# Minibinder design review: a carboxymuconolactone decarboxylase family target

The surface covered by the binder was mostly helical, with a few loop residues, and mixed hydrophobic, polar and charged side chains. It belonged to a carboxymuconolactone decarboxylase family protein from Mucilaginibacter.

Target sequence: MKTTFEIKKREEVSVADQAVYNSATNQLGFVPNMYGVIANSEFALSRYVKAEFGKSSLTTKEQEVINIVVSGVNACRYCTAFHYNYLQKLGLGSDQLAEIRKGSALFNPKLDALVKFTKNIVEKRGHIDGELVDNLIDAGYSKGAVIDTILLINLRGVTNYMHAALGEFEIDFPLAPDLI

Starting minibinder, 69 residues: DDDDFDDDDDDAISLFWDAFFAFLDIIEENDLSDEEKERLLEYFDDFFARFEGFGNLEEVLEFLEEFFR

Every structure and binding outcome here was computed, not measured. Each mutant was made from, and compared with, the best design so far, called the reference.

## F to Y at position 5

This mutation likely made the binder neither tighter nor looser than the starting design, which remained the reference. Neither could be placed reliably on the target, so the hydroxyl added to this loop residue had no identifiable role.

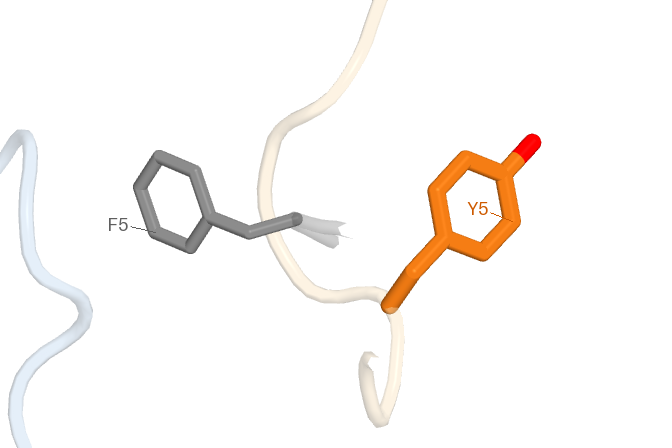
F to Y at position 5, with the old side chain gray and the new one orange; target residues, blue when shown, were too distant to draw. Dashes in these pictures mark polar contacts in a single prediction; only those that persist from model to model count as bonds in the text.

## D to L at position 8

With this loop mutation, the predicted grip stayed about as it was. The leucine lay against target K61, whereas the reference had no dependable pose, but the contact brought no clear gain and the mutation was dropped.

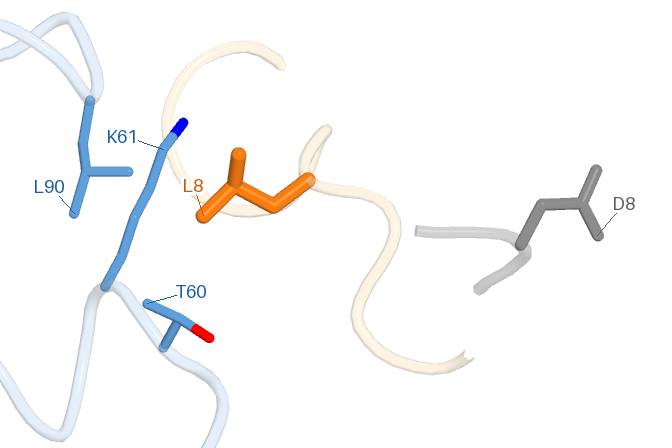
D to L at position 8, near target T60, K61 and L90.

## F to L at position 21

This mutation was predicted to enhance affinity and became the new reference. The previously uncertain binder now settled on the target, with L21 in its first helix against target K50. Leucine may have fitted beside the lysine's hydrocarbon stem more easily than a rigid ring did.

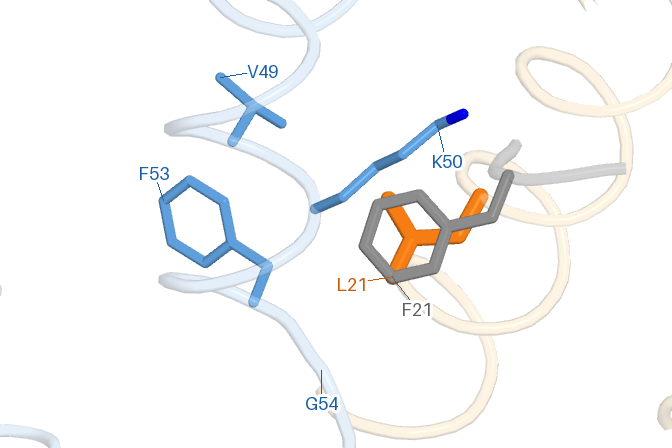
F to L at position 21, among target V49, K50, F53 and G54.

## F to L at position 20

Leucine here likely left binding about as tight as before, and it was not kept. Like phenylalanine, it covered target A19, V20 and S23, suggesting that this patch did not require a ring. Binder I27 and E28 lost contact with target A16 at no evident cost.

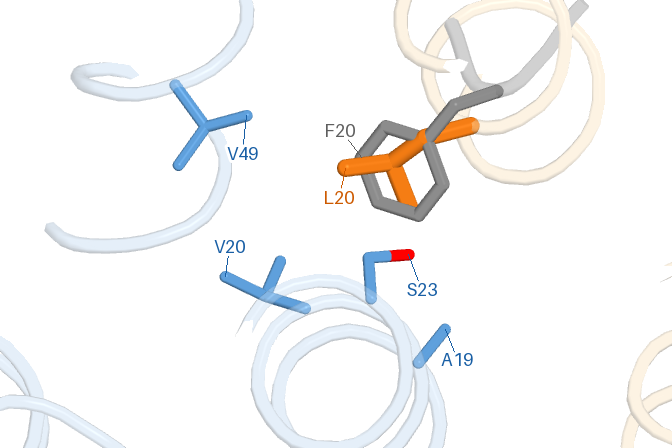
F to L at position 20, beside target A19, V20, S23 and V49.

## F to L at position 51 and N to T at position 56

This pair loosened the modelled grip. Neither original residue had touched the target steadily, yet the mutant could no longer be placed reliably. An effect on the binder's own fold was possible, but the contacts offered no explanation.

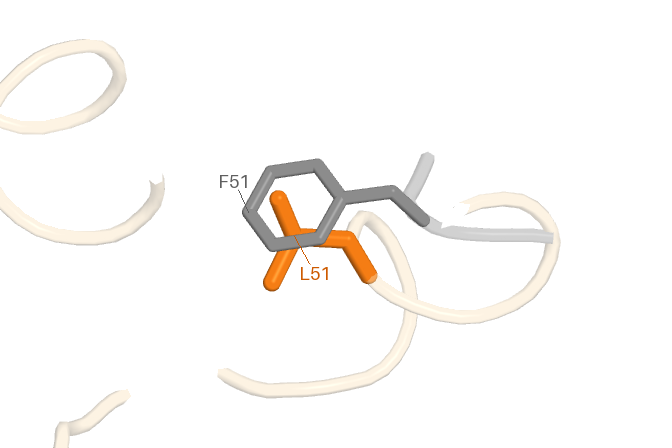
F to L at position 51, with no target residue near enough to draw.

## F to M at position 16

This mutation was predicted to reduce affinity. Binder F16 had rested on target S23 and Q27, and with methionine the pose became uncertain. In this background, the flat ring may have supplied support that a flexible chain could not.

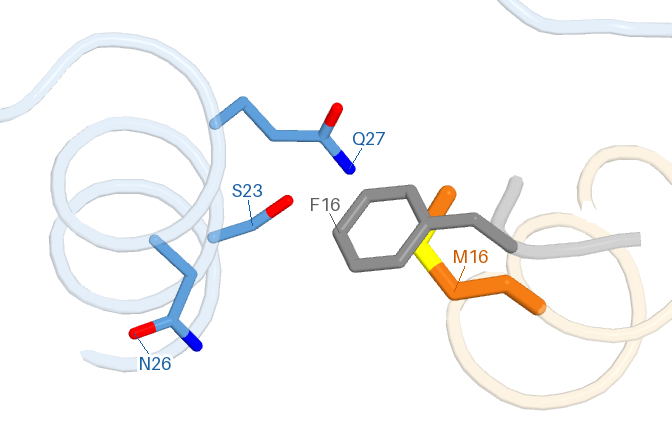
F to M at position 16, near target S23, N26 and Q27.

## D to I at position 4, F to L at position 5, W to N at position 17 and F to Y at position 48

Together these mutations likely made a tighter binder, and all were carried forward. Binder D4 had only grazed target K61, whereas I4 formed a backbone hydrogen bond to it and nestled against target L92 and F107, partners suited to a hydrophobic side chain. Binder position 5 shifted from target K61, L92 and L111 to E62 and K110.

Binder N17 kept the tryptophan's contact with target F53 but gave up S23 and Q27. Binder Y48 retained target N26 while leaving N22 and S23. No single mutation could be credited.

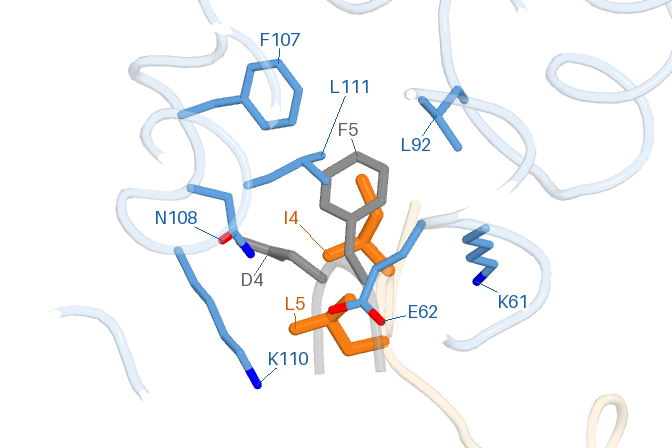
F to L at position 5 and D to I at position 4, near target K61, E62, L92, F107 and K110.

## L to M at position 5

Methionine left the computed grip much as it was, and the reference stood. The side chain still met target E62 but exchanged K110 for K61 and L111, suggesting that the loop tolerated more than one packing arrangement.

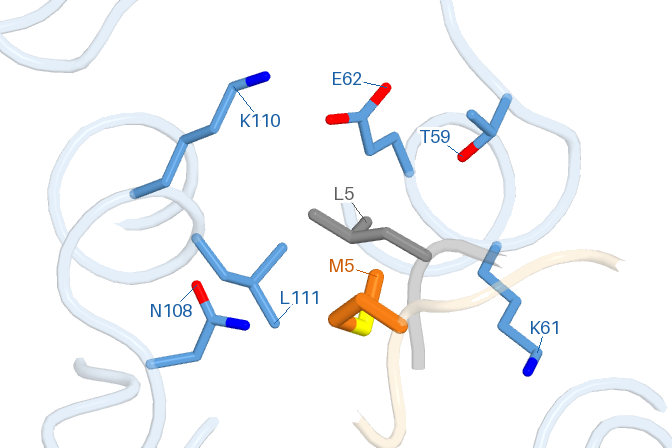
L to M at position 5, among target K61, E62, K110 and L111.

## D to H at position 1

This mutation was predicted to preserve affinity and was not adopted. Neither aspartate nor histidine made lasting contact with the target from the binder's N-terminus.

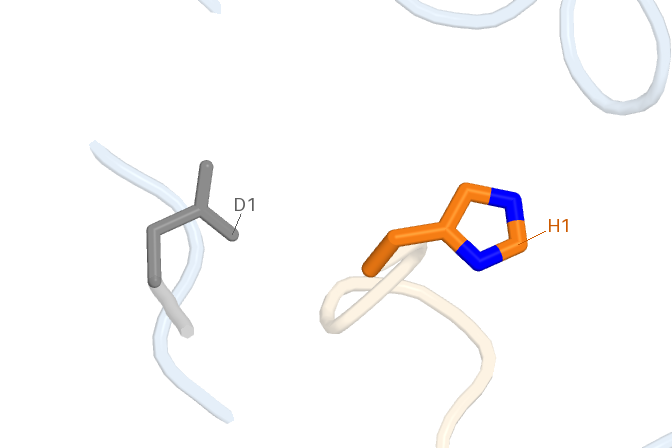
D to H at position 1, with no target residue close enough to show.

## F to Y at position 20 and D to E at position 25

This pair likely made a far looser binder. Binder F20 had covered target V20, S23 and V49, and binder D25 had formed a salt bridge with target K50; the mutant had no reliable pose. Burying a hydroxyl in a largely nonpolar patch may have been costly, or the longer acid may have fitted poorly, but neither was tested alone.

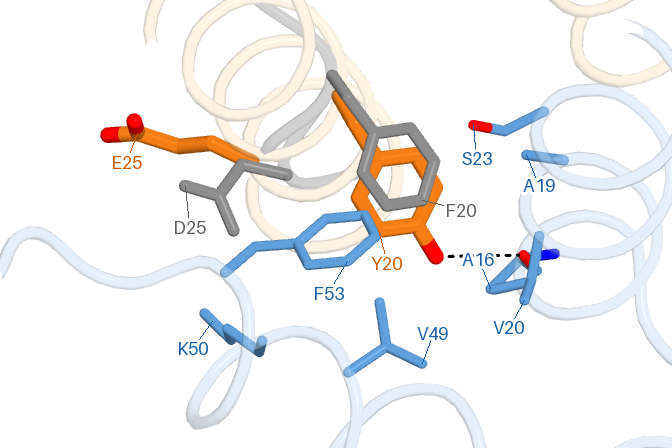
F to Y at position 20 and D to E at position 25, near target V20, S23, V49 and K50.

## I to W at position 4, N to I at position 17, D to T at position 25 and Y to V at position 48

These mutations weakened the predicted grip. Binder W4 reached further, to target V65 and L111, but lacked the backbone hydrogen bond to K61. Binder I17 only brushed target F53, and binder T25 lost the salt bridge to target K50, while binder V48 still met target N26. The extra hydrophobic contact perhaps failed to repay the lost polar interactions, though the individual effects were not separated.

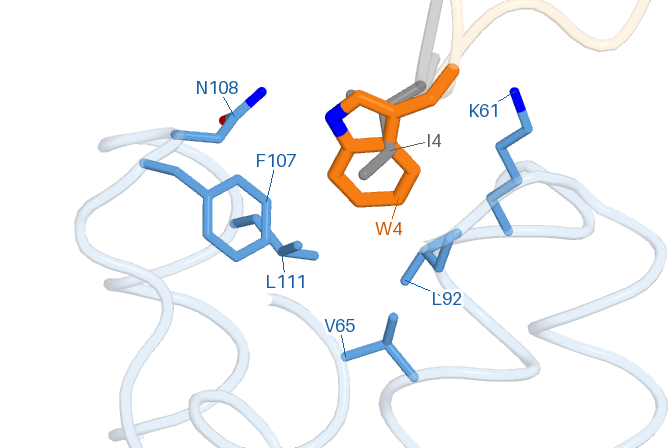
I to W at position 4, among target K61, V65, L92, F107 and L111.

## D to E at position 18 and L to A at position 41

This pair was predicted to lower affinity. Either acid at binder position 18 paired with target K55. Binder L41, in the second helix, had covered target V15, Q18 and A19, whereas alanine merely skimmed N22. Lost packing seemed the likelier cause, although it was not isolated.

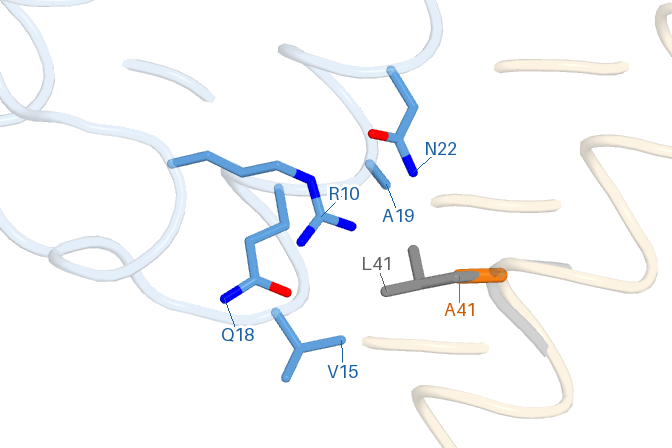
L to A at position 41, near target V15, Q18, A19 and N22.

## I to M at position 27 and K to V at position 37

These mutations likely made the binder looser. Both positions still touched target V15, but binder M27 lacked the isoleucine's contact with target A16, and binder L41 drew away from target V15. The new shapes may have disturbed a close fit around these small residues.

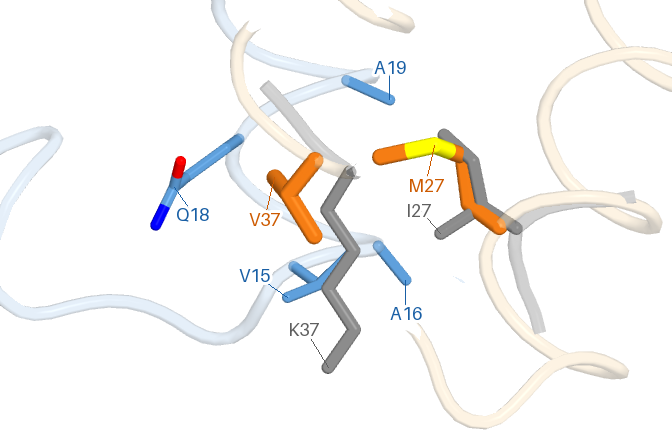
I to M at position 27 and K to V at position 37, beside target V15, A16, Q18 and A19.

## N to A at position 17

Alanine here loosened the modelled hold. Asparagine had leaned on target F53, which the methyl group scarcely reached, and binder D3 lost its backbone hydrogen bond to target K61. Since isoleucine had also made little contact here, shape or polarity probably mattered as well as size.

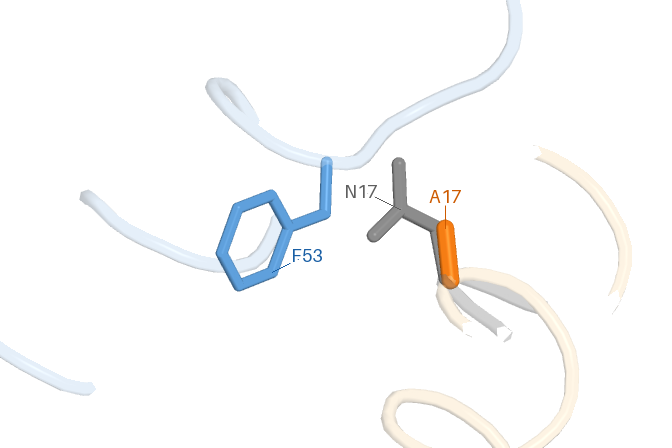
N to A at position 17, beside target F53.

## F to L at position 20 and Y to T at position 48

This combination was predicted to reduce affinity. Binder L20 traded target V49 for A19 and F53, while binder T48 replaced ring packing against target N26 with a hydrogen bond. Binder D3, D10 and I13 lost contacts along target T59 to K61. Leucine alone had been neutral in an earlier background, which tentatively pointed to the missing ring at position 48.

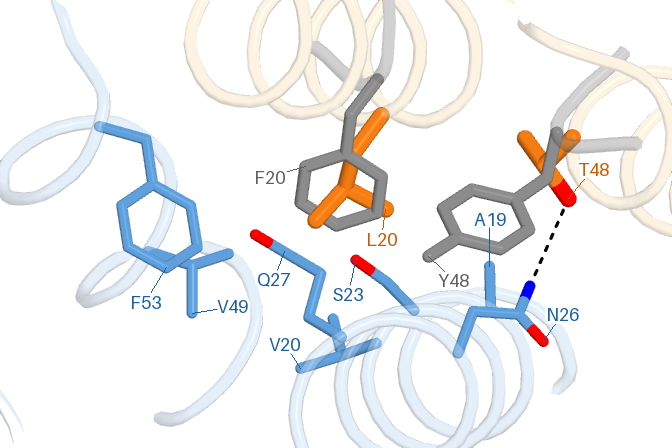
F to L at position 20 and Y to T at position 48, near target A19, V20, S23, N26 and F53.

## F to M at position 16 and F to L at position 20

This pair likely made a tighter binder, and the mutant became the reference. Binder M16 kept the contact with target Q27, and binder L20 again exchanged target V49 for A19 and F53. Binder N17 gained a hydrogen bond to target Q27, and binder F23 reached target V15.

Earlier, methionine alone had been unfavorable and leucine alone neutral. Their joint success may have depended on each other or on the mutations adopted in between.

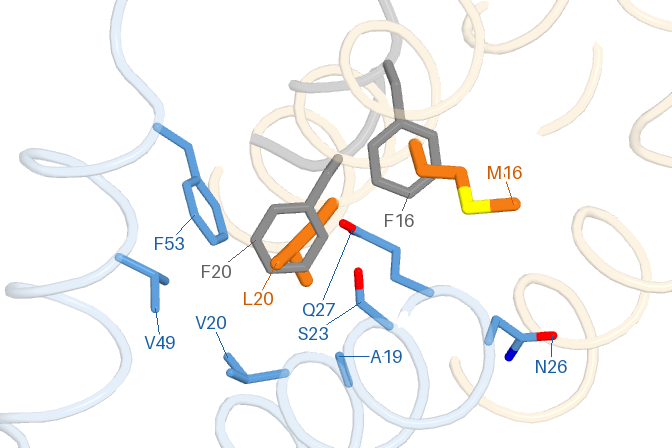
F to L at position 20 and F to M at position 16, near target A19, V20, S23, Q27 and F53.

## D to P at position 45

Proline greatly loosened the predicted grip. Binder D45 had formed a hydrogen bond with target N22, whereas proline made no steady contact. Lacking a backbone amide hydrogen, it probably also distorted the second helix; an earlier mutant had improved despite losing the same bond to the target.

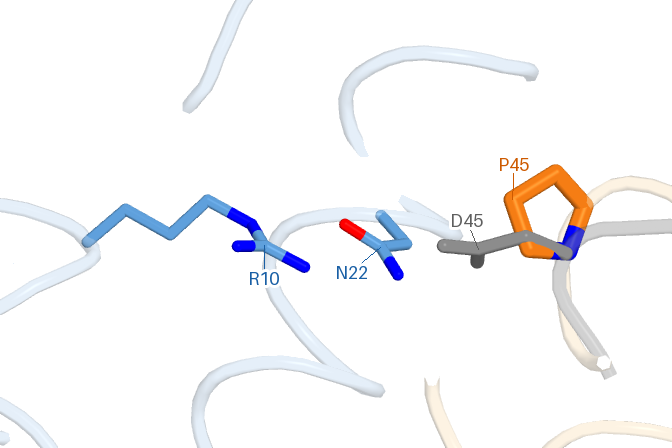
D to P at position 45, near target R10 and N22.

## D to S at position 1

This mutation was predicted to enhance affinity greatly, and it was kept. Aspartate had only grazed target N108, serine had no steady partner, and binder D45 lost its hydrogen bond to target N22. The contacts did not explain the gain. Nor was removal of the charge a sufficient explanation, since histidine had been neutral in an earlier background.

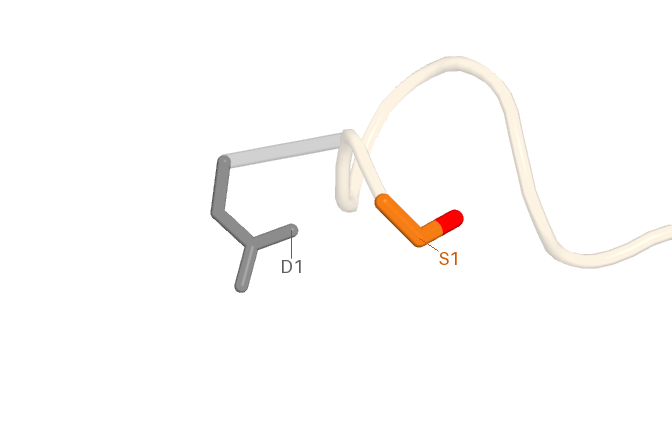
D to S at position 1, with no target residue within drawing distance.

## The final design and what the target favored

The best design was the mutant with serine at position 1: SDDILDDDDDDAISLMNDALLAFLDIIEENDLSDEEKERLLEYFDDFYARFEGFGNLEEVLEFLEEFFR

It carried S1, I4, L5, M16, N17, L20, L21 and Y48 in place of the starting residues. It was predicted to bind far better than the start, with a confidently modelled interface.

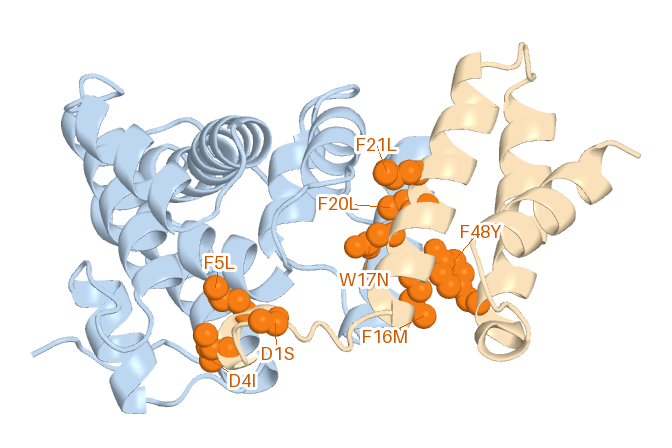
The final complex, with the target pale blue, the binder pale orange and the side chains that differ from the start as orange spheres.

The predictions favored an aliphatic center on the first helix, with binder L20 over target A19, V20, S23 and F53, and binder L21 against target K50 and F53. Binder F23, L24, K37 and L41 extended the packing around target V15, A16 and A19. Binder M16, alongside L20, lay against target N26 and Q27, while an aromatic residue at position 48 covered target N22, S23 and N26.

Around this center, the models favored acids at binder positions 25 and 28 for target K50, and asparagine at position 17 for target Q27 and F53. In the N-terminal loop they favored medium-sized hydrophobic residues at positions 4 and 5, a backbone hydrogen bond to target K61 and, for unclear reasons, serine at position 1.

The predictions argued most directly against proline at position 45 and alanine at position 17. Combined mutations gave less specific warnings against tyrosine at position 20, smaller residues at 41 or 48, loss of the acid at 25, and the paired changes at 27 and 37 or at 51 and 56.